The target is myohemerythrin from Riftia pachyptila.

Target sequence: MSFEVPSPYVWDDSFRVAYDNLDSEHQALFKCIAKCAENRADAAALADLVKVTVDHFADEERMMAKTNFSGLPEHNKIHSEFVAKIKSLSAPLDDATVAFAKQWLVNHIKGIDFKYKGNL

Starting nanobody, numbered sequentially along the chain: EVQLVESGGGLVQPGGSLRLSCAASGFDIFFFSFSWVRQAPGKGLEWIGRIELFGGTNYNPSLQSLVTISRDNSKNTLYLQMNSLRAEDTATYYCARVDGSSDIMEYWGQGTTVTVSS

Computed backbone of the complex, before any changes:
Amino acid sequence: MSFEVPSPYVWDDSFRVAYDNLDSEHQALFKCIAKCAENRADAAALADLVKVTVDHFADEERMMAKTNFSGLPEHNKIHSEFVAKIKSLSAPLDDATVAFAKQWLVNHIKGIDFKYKGNL
Amino acid sequence: EVQLVESGGGLVQPGGSLRLSCAASGFDIFFFSFSWVRQAPGKGLEWIGRIELFGGTNYNPSLQSLVTISRDNSKNTLYLQMNSLRAEDTATYYCARVDGSSDIMEYWGQGTTVTVSS
């Protein structure tokens, strides 16, 4: 299922999962993706996106593991697929890559992360 | 639960075309990569190709000109288009969800059988 990508590409309350650390990390991811989208040739922006993504996924999975959240194994697979892909990317980024990254974060938060709301 | 269900197989004449479908349930295909594989009667598995998260495709070089893999995320469905079919393309065709880092095919469908016969 595809959710609407905001324009401008900024986190808003419709993305809230109601854990302060995770909501802050999601906001940082929106900023990282927006920076890559506006600076296609900036390899440092891409490297920052990779780092922020990996750190966020580790924190999110830690919280799911602590509560024995049953969705963790599938959630981890979804994370691993995206991390593998973004690590394979090189600047400059093309339009299709940027569009996919924007859609991915939106779909992930609303379609996948929302399943853990109130359960961590 | 994760399920993949292939369909669209049947009898087709040599030179014909056929589109196979792989309907996914229990997960969103948007987040994953998929491969198509086939097994001819009495033979081993033959990899056909793979479609990535971003829609990029990679094919078995021997089949590249005859097949196209696509996805429709809104229908949660993968497709395998086959053209210029030959008797040697008679097989059971499977779709599988792939771990992108290991290329292991973790979840398989039951398969759909294609028979190419005059």

Every structure and outcome here is a computed prediction, with no lab measurement behind it.

## Candidate 1: R97->K

Problem: R97, in the binder's CDR3 loop, forms a salt bridge with target E74. Is the R97->K version a better binder than its parent, the starting design?

Solution: No, it is predicted to be poorer, so the parent stays. Lysine loses the bridge and only grazes target K77. It keeps the charge but probably lacks arginine's reach.

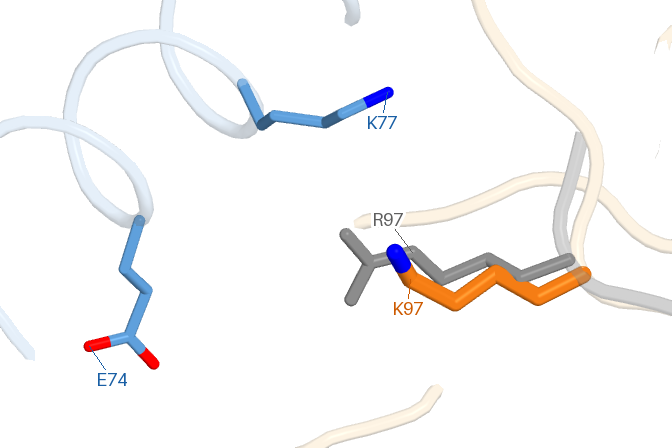
R97->K, with the old side chain in gray, the new one in orange, and target E74 and K77 in blue. Throughout, dashed lines are the polar contacts of just the one model drawn; a bond that most other predictions lack is treated as absent in the text.

## Candidate 2: S33->Y and L53->F

Problem: Binder S33 in CDR1 brushes target E81, while L53 in CDR2 rests against target E81 and F100. Would S33->Y with L53->F make the binder better?

Solution: Probably not; the prediction is slightly worse, and both swaps are dropped. Both rings meet target E81, and the phenylalanine also touches target K85 and F100. Binder E52 gains a salt bridge, but binder F32 and F54 lose contacts. The added bulk may displace neighbors, though neither swap can be blamed alone.

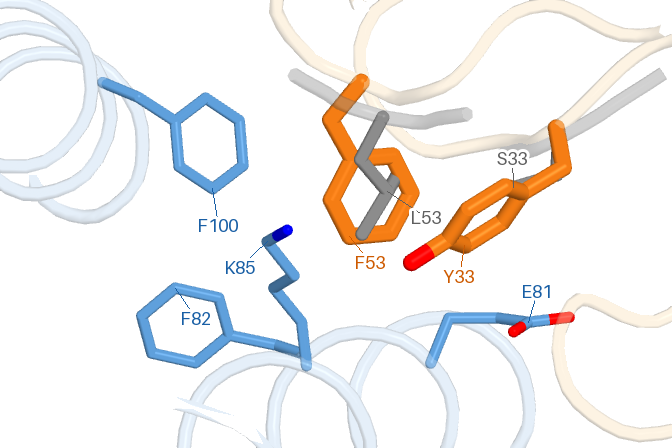
L53->F and S33->Y beside target E81, F82, K85 and F100.

## Candidate 3: E52->D and G100->V

Problem: Binder E52 in CDR2 has no steady contact, and G100 in CDR3 makes a backbone hydrogen bond to target E81. Do E52->D and G100->V weaken binding?

Solution: No, predicted binding is stronger, and this becomes the parent. The aspartate forms a salt bridge with target K85, and the valine sits against target E81 and A84. Binder S33 also gains a hydrogen bond to target E81. A better-placed charge, added nonpolar contact or both could be responsible.

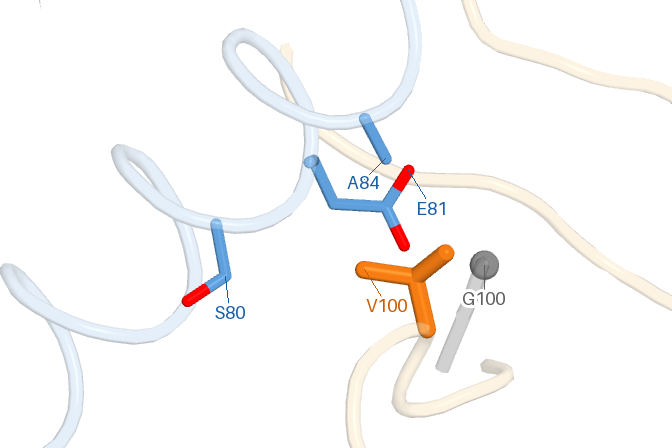
G100->V beside target S80, E81 and A84.

## Candidate 4: L53->W and S101->N

Problem: Binder L53 touches target E81 and F100, and S101 in CDR3 skims target S80. What happens to binding with L53->W and S101->N?

Solution: It is predicted to go down, so the parent stands. Tryptophan reaches target F82, K85, F100 and W104, and asparagine hydrogen-bonds to target S80. However, binder D52 loses its salt bridge, and binder F30 and F54 lose some packing. The large ring may crowd them, but the swaps are not tested separately.

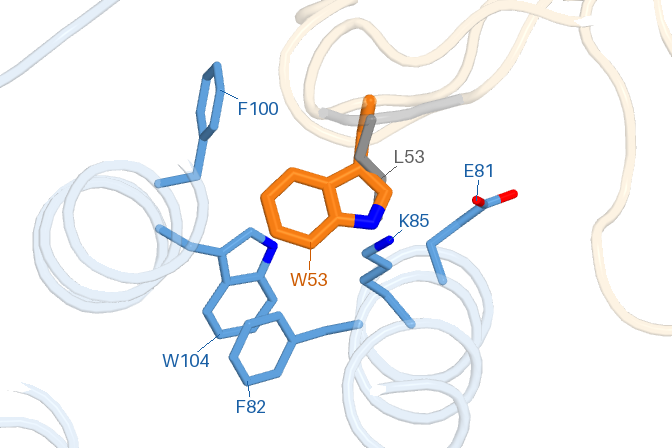
L53->W among target E81, F82, K85, F100 and W104.

## Candidate 5: F31->T

Problem: Binder F31 in CDR1 nestles among I78, W104, N107, H108 and I112 on the target's helices. Would F31->T make a stronger or a weaker candidate?

Solution: Much weaker, according to the prediction, and it is set aside. Threonine keeps only target I78 and W104, and binder F30 and L53 lose contacts too. A small polar side chain seems unable to fill this largely hydrophobic pocket.

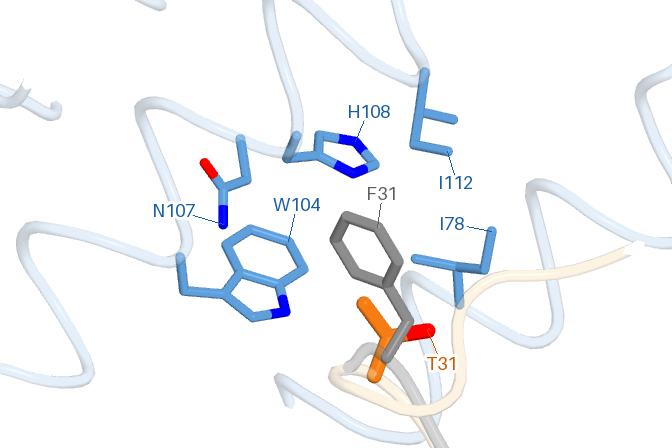
F31->T among target I78, W104, N107, H108 and I112.

## Candidate 6: F30->T

Problem: Binder F30 in CDR1 lies across target F100, Q103, W104 and N107. Is the F30->T version better than the parent?

Solution: No, it is predicted to be far poorer and is not kept. Threonine makes only glancing contact with target F100 and N107. Gains at binder S33 and L53 apparently cannot replace a broad ring covering this partly aromatic surface.

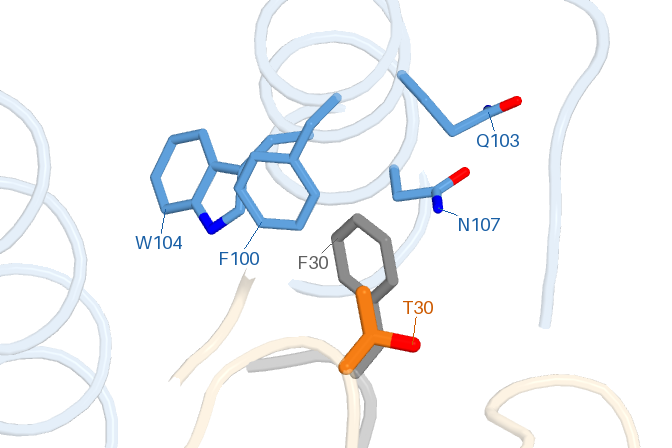
F30->T beside target F100, Q103, W104 and N107.

## Candidate 7: F32->Y

Problem: Binder F32 in CDR1 leans on target K77 and I78. Would F32->Y improve the binder?

Solution: Probably not; it looks worse in the model, so phenylalanine stays. Tyrosine keeps target I78 and hydrogen-bonds to target E74, but loses the packing against target K77. The new bond may not repay that loss and the cost of taking a hydroxyl out of water.

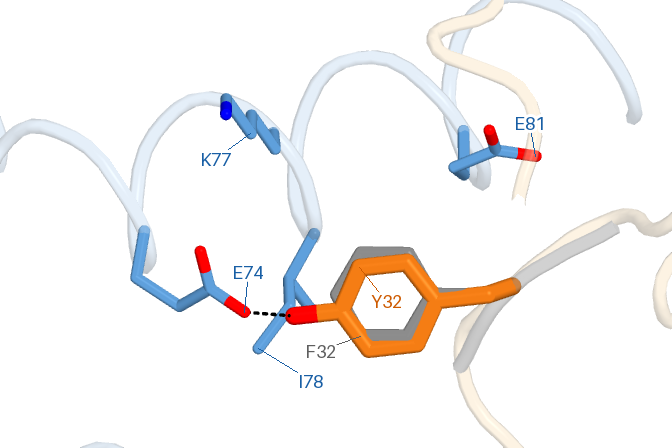
F32->Y beside target E74, K77, I78 and E81.

## Candidate 8: F31->V

Problem: Binder F31 fills the pocket around target I78, W104 and I112. Does F31->V, which keeps the position hydrophobic, weaken the binder?

Solution: Yes, predicted binding is far weaker, and the parent remains. The variant cannot be placed reliably on the target, so its contacts are unknown. Together with the threonine result, this suggests that the pocket needs a ring's size and shape.

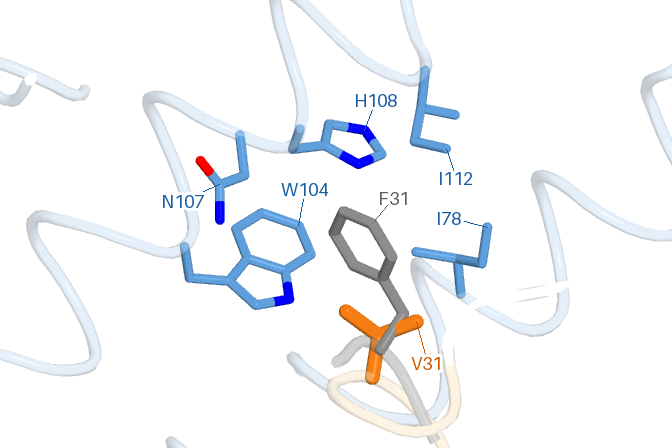
F31->V with target I78, W104, N107, H108 and I112.

## Candidate 9: E106->Q

Problem: Binder E106 in CDR3 lies against target K77 and forms a salt bridge with it. What happens to binding in the E106->Q variant?

Solution: It is expected to stay about level, and the parent is retained. Neutral glutamine hydrogen-bonds to the same lysine, suggesting that the charge here is dispensable.

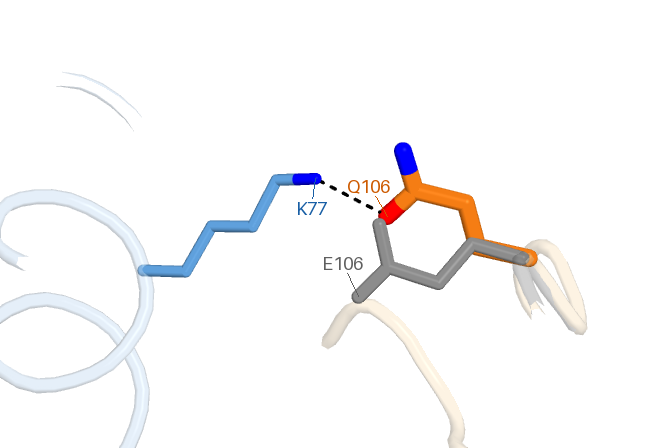
E106->Q next to target K77.

## Candidate 10: E106->D

Problem: Binder E106 still pairs with target K77. Would shortening it with E106->D give a stronger or a weaker candidate?

Solution: Slightly stronger, the model suggests, and it becomes the parent. Aspartate keeps the salt bridge, binder D99 settles against target K77, and binder S33 adds a backbone hydrogen bond to target E81. The small gain may come from these adjustments elsewhere.

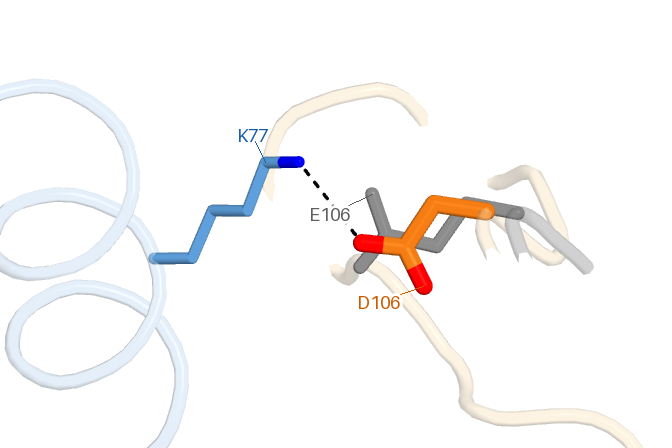
E106->D next to target K77.

## Candidate 11: V100->G

Problem: Binder V100 now rests on target S80 and E81. Is the V100->G version, which restores the starting residue, better than the parent?

Solution: No, it is a poorer binder in the prediction, so valine stays. Glycine makes a backbone hydrogen bond to target E81 but gives up the packing, and binder D99 no longer rests on target K77. With binder D52 unchanged, this shows valine contributing in its own right, perhaps by covering the helix and stiffening the loop.

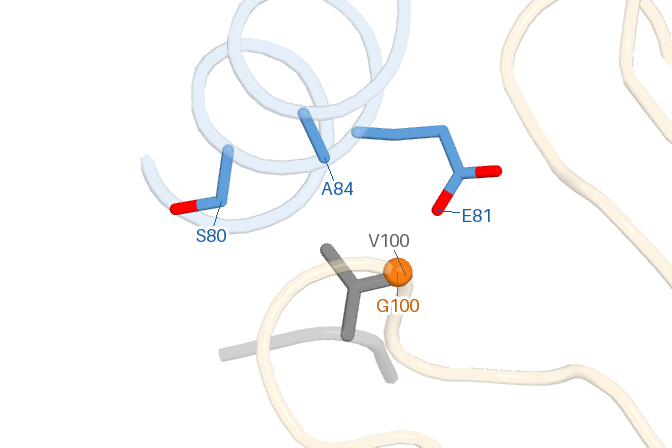
V100->G beside target S80, E81 and A84.

## Candidate 12: F31->W

Problem: Binder F31 is surrounded by target I78, W104, N107, H108 and I112. Would the larger ring of F31->W make the binder better?

Solution: Probably not; the computed result is far worse, and the swap is dropped. No dependable binding arrangement emerges. Tryptophan may simply be too bulky for the pocket.

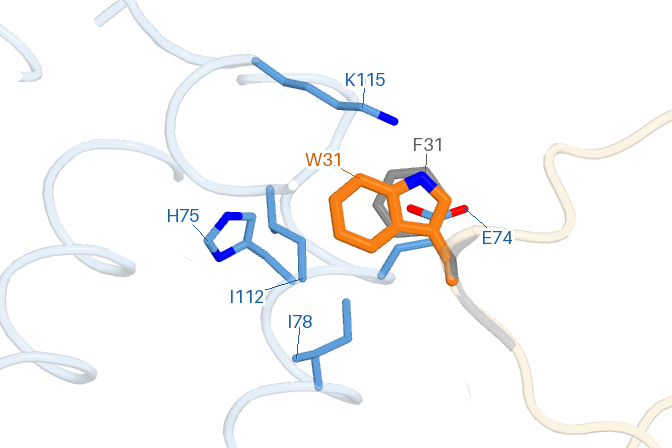
F31->W, with the old binder laid onto the new pose, near target E74, H75, I78, I112 and K115.

## Candidate 13: S33->Y

Problem: Binder S33 hydrogen-bonds to target E81 through both side chain and backbone. Does S33->Y alone weaken binding?

Solution: Yes, predicted binding is much weaker, so serine stays. The model finds no convincing placement, perhaps because tyrosine lacks room. Candidate 2 suffers only slightly with this swap, but it has a different parent and also carries L53->F, so the cost seems to depend on the surroundings.

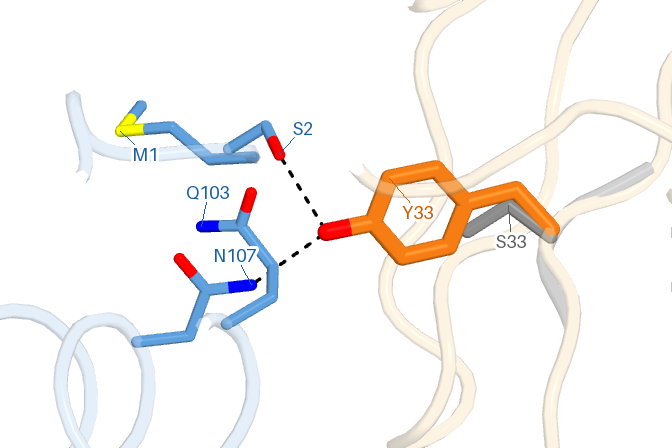
S33->Y, with the old binder laid onto the new pose, near target M1, S2, Q103 and N107.

## Candidate 14: L53->F

Problem: Binder L53 sits against target E81 and F100. What happens to binding with L53->F alone?

Solution: It goes down in the prediction, and leucine is kept. Phenylalanine adds contact with target K85, but binder D52 loses its bridge to that lysine, and binder S33 loses its hydrogen bonds to target E81. As in the other candidates with a ring here, the extra contact seems to come at the neighbors' expense.

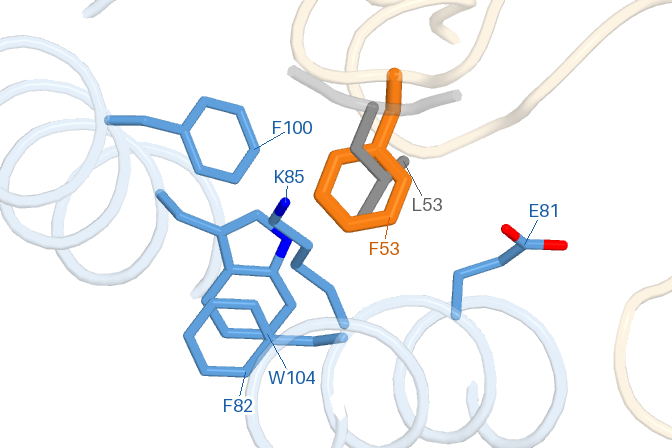
L53->F among target E81, F82, K85, F100 and W104.

## Candidate 15: F31->Y

Problem: The ring of binder F31 contacts target I78, W104, N107, H108 and I112. Would F31->Y give a stronger or a weaker candidate?

Solution: Stronger, by the prediction, and this is the new parent. Tyrosine preserves all those contacts and hydrogen-bonds to the backbone of target N107 and H108. Binder V100 also gains a backbone hydrogen bond to target E81. Unlike threonine, valine or tryptophan, tyrosine retains the ring shape that seems to fit, while its hydroxyl finds polar partners.

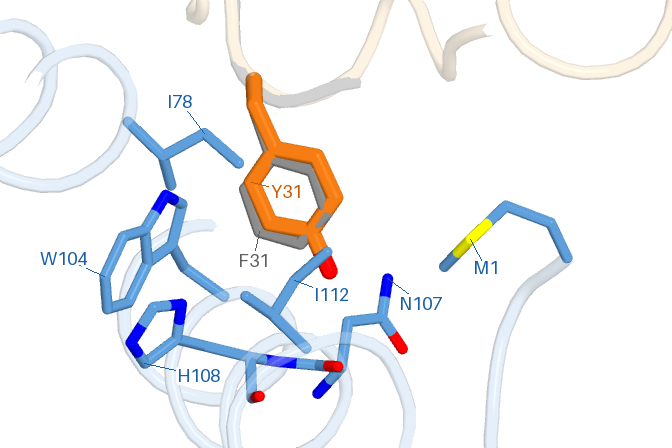
F31->Y among target M1, I78, W104, N107, H108 and I112.

## Candidate 16: D106->M

Problem: Binder D106 forms a salt bridge with target K77. Is the D106->M version a better binder than the parent?

Solution: No, they are predicted to be on par, so aspartate stays. Methionine hardly reaches the lysine, binder L53 and D99 lose some packing, and binder V100 gains target A84. As with glutamine, the salt bridge appears to matter little.

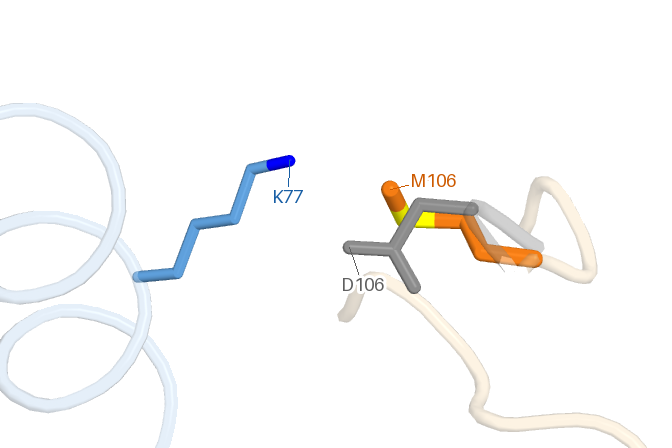
D106->M next to target K77.

## Candidate 17: F54->I

Problem: Binder F54 in CDR2 covers target K85, T97 and F100. Would F54->I make the binder better?

Solution: Probably, yes, by a slight predicted margin, and it becomes the parent. Isoleucine holds those contacts and adds target A96. Elsewhere, binder V100 gains target A84, while binder S33 loses a hydrogen bond and binder D99 nears the like-charged target E81. A branched aliphatic side chain may fit this patch a little better than a flat ring.

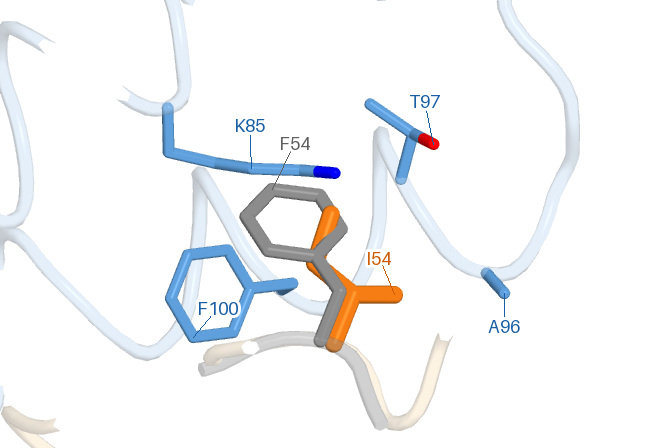
F54->I beside target K85, A96, T97 and F100.

## Candidate 18: I54->V

Problem: Binder I54 touches target K85, A96, T97 and F100. Does I54->V weaken the binder?

Solution: Yes, modelled binding is weaker, so isoleucine stays. Valine keeps target K85 and F100 but loses target A96 and T97. One carbon smaller, it is probably too short to span the patch.

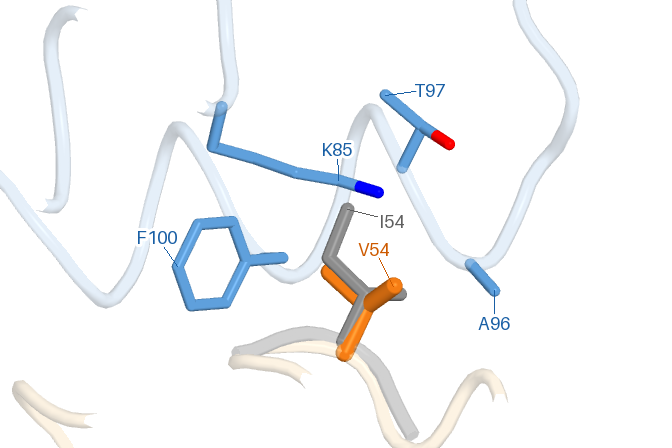
I54->V beside target K85, A96, T97 and F100.

## What this target wants

The best design overall is candidate 17, which carries F31->Y, E52->D, F54->I, G100->V and E106->D. It is predicted to bind far better than the start, and its interface is modelled with confidence.

Final sequence: EVQLVESGGGLVQPGGSLRLSCAASGFDIFYFSFSWVRQAPGKGLEWIGRIDLIGGTNYNPSLQSLVTISRDNSKNTLYLQMNSLRAEDTATYYCARVDVSSDIMDYWGQGTTVTVSS

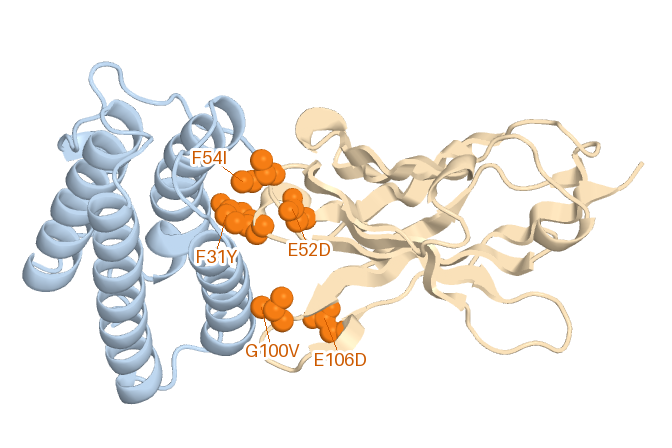
The whole final complex, with the target in pale blue, the binder in pale orange and the side chains that differ from the start as orange spheres.

Above all, the predictions favor aromatic rings in CDR1 against the target's helices around I78, F100 and W104. Binder position 30 does much better with phenylalanine than threonine. Position 31 does best with tyrosine, which fills the pocket and bonds to the target's backbone, while position 32 prefers phenylalanine to tyrosine.

Around that core, they favor medium-sized aliphatic side chains on the binder: leucine at 53, isoleucine at 54 and valine at 100. They also favor a small serine at binder position 33 and arginine at 97, which reaches target E74. Binder D52 pairs with target K85, though its own contribution is never isolated. Binder position 106 is tolerant, with aspartate only slightly ahead of glutamate.

On the binder, the predictions argue against shrinking 30 or 31, putting tryptophan at 31, adding rings at 33 or 53, and trimming 54 to valine or 100 to glycine. An added contact seems most useful when it leaves the neighboring ones intact.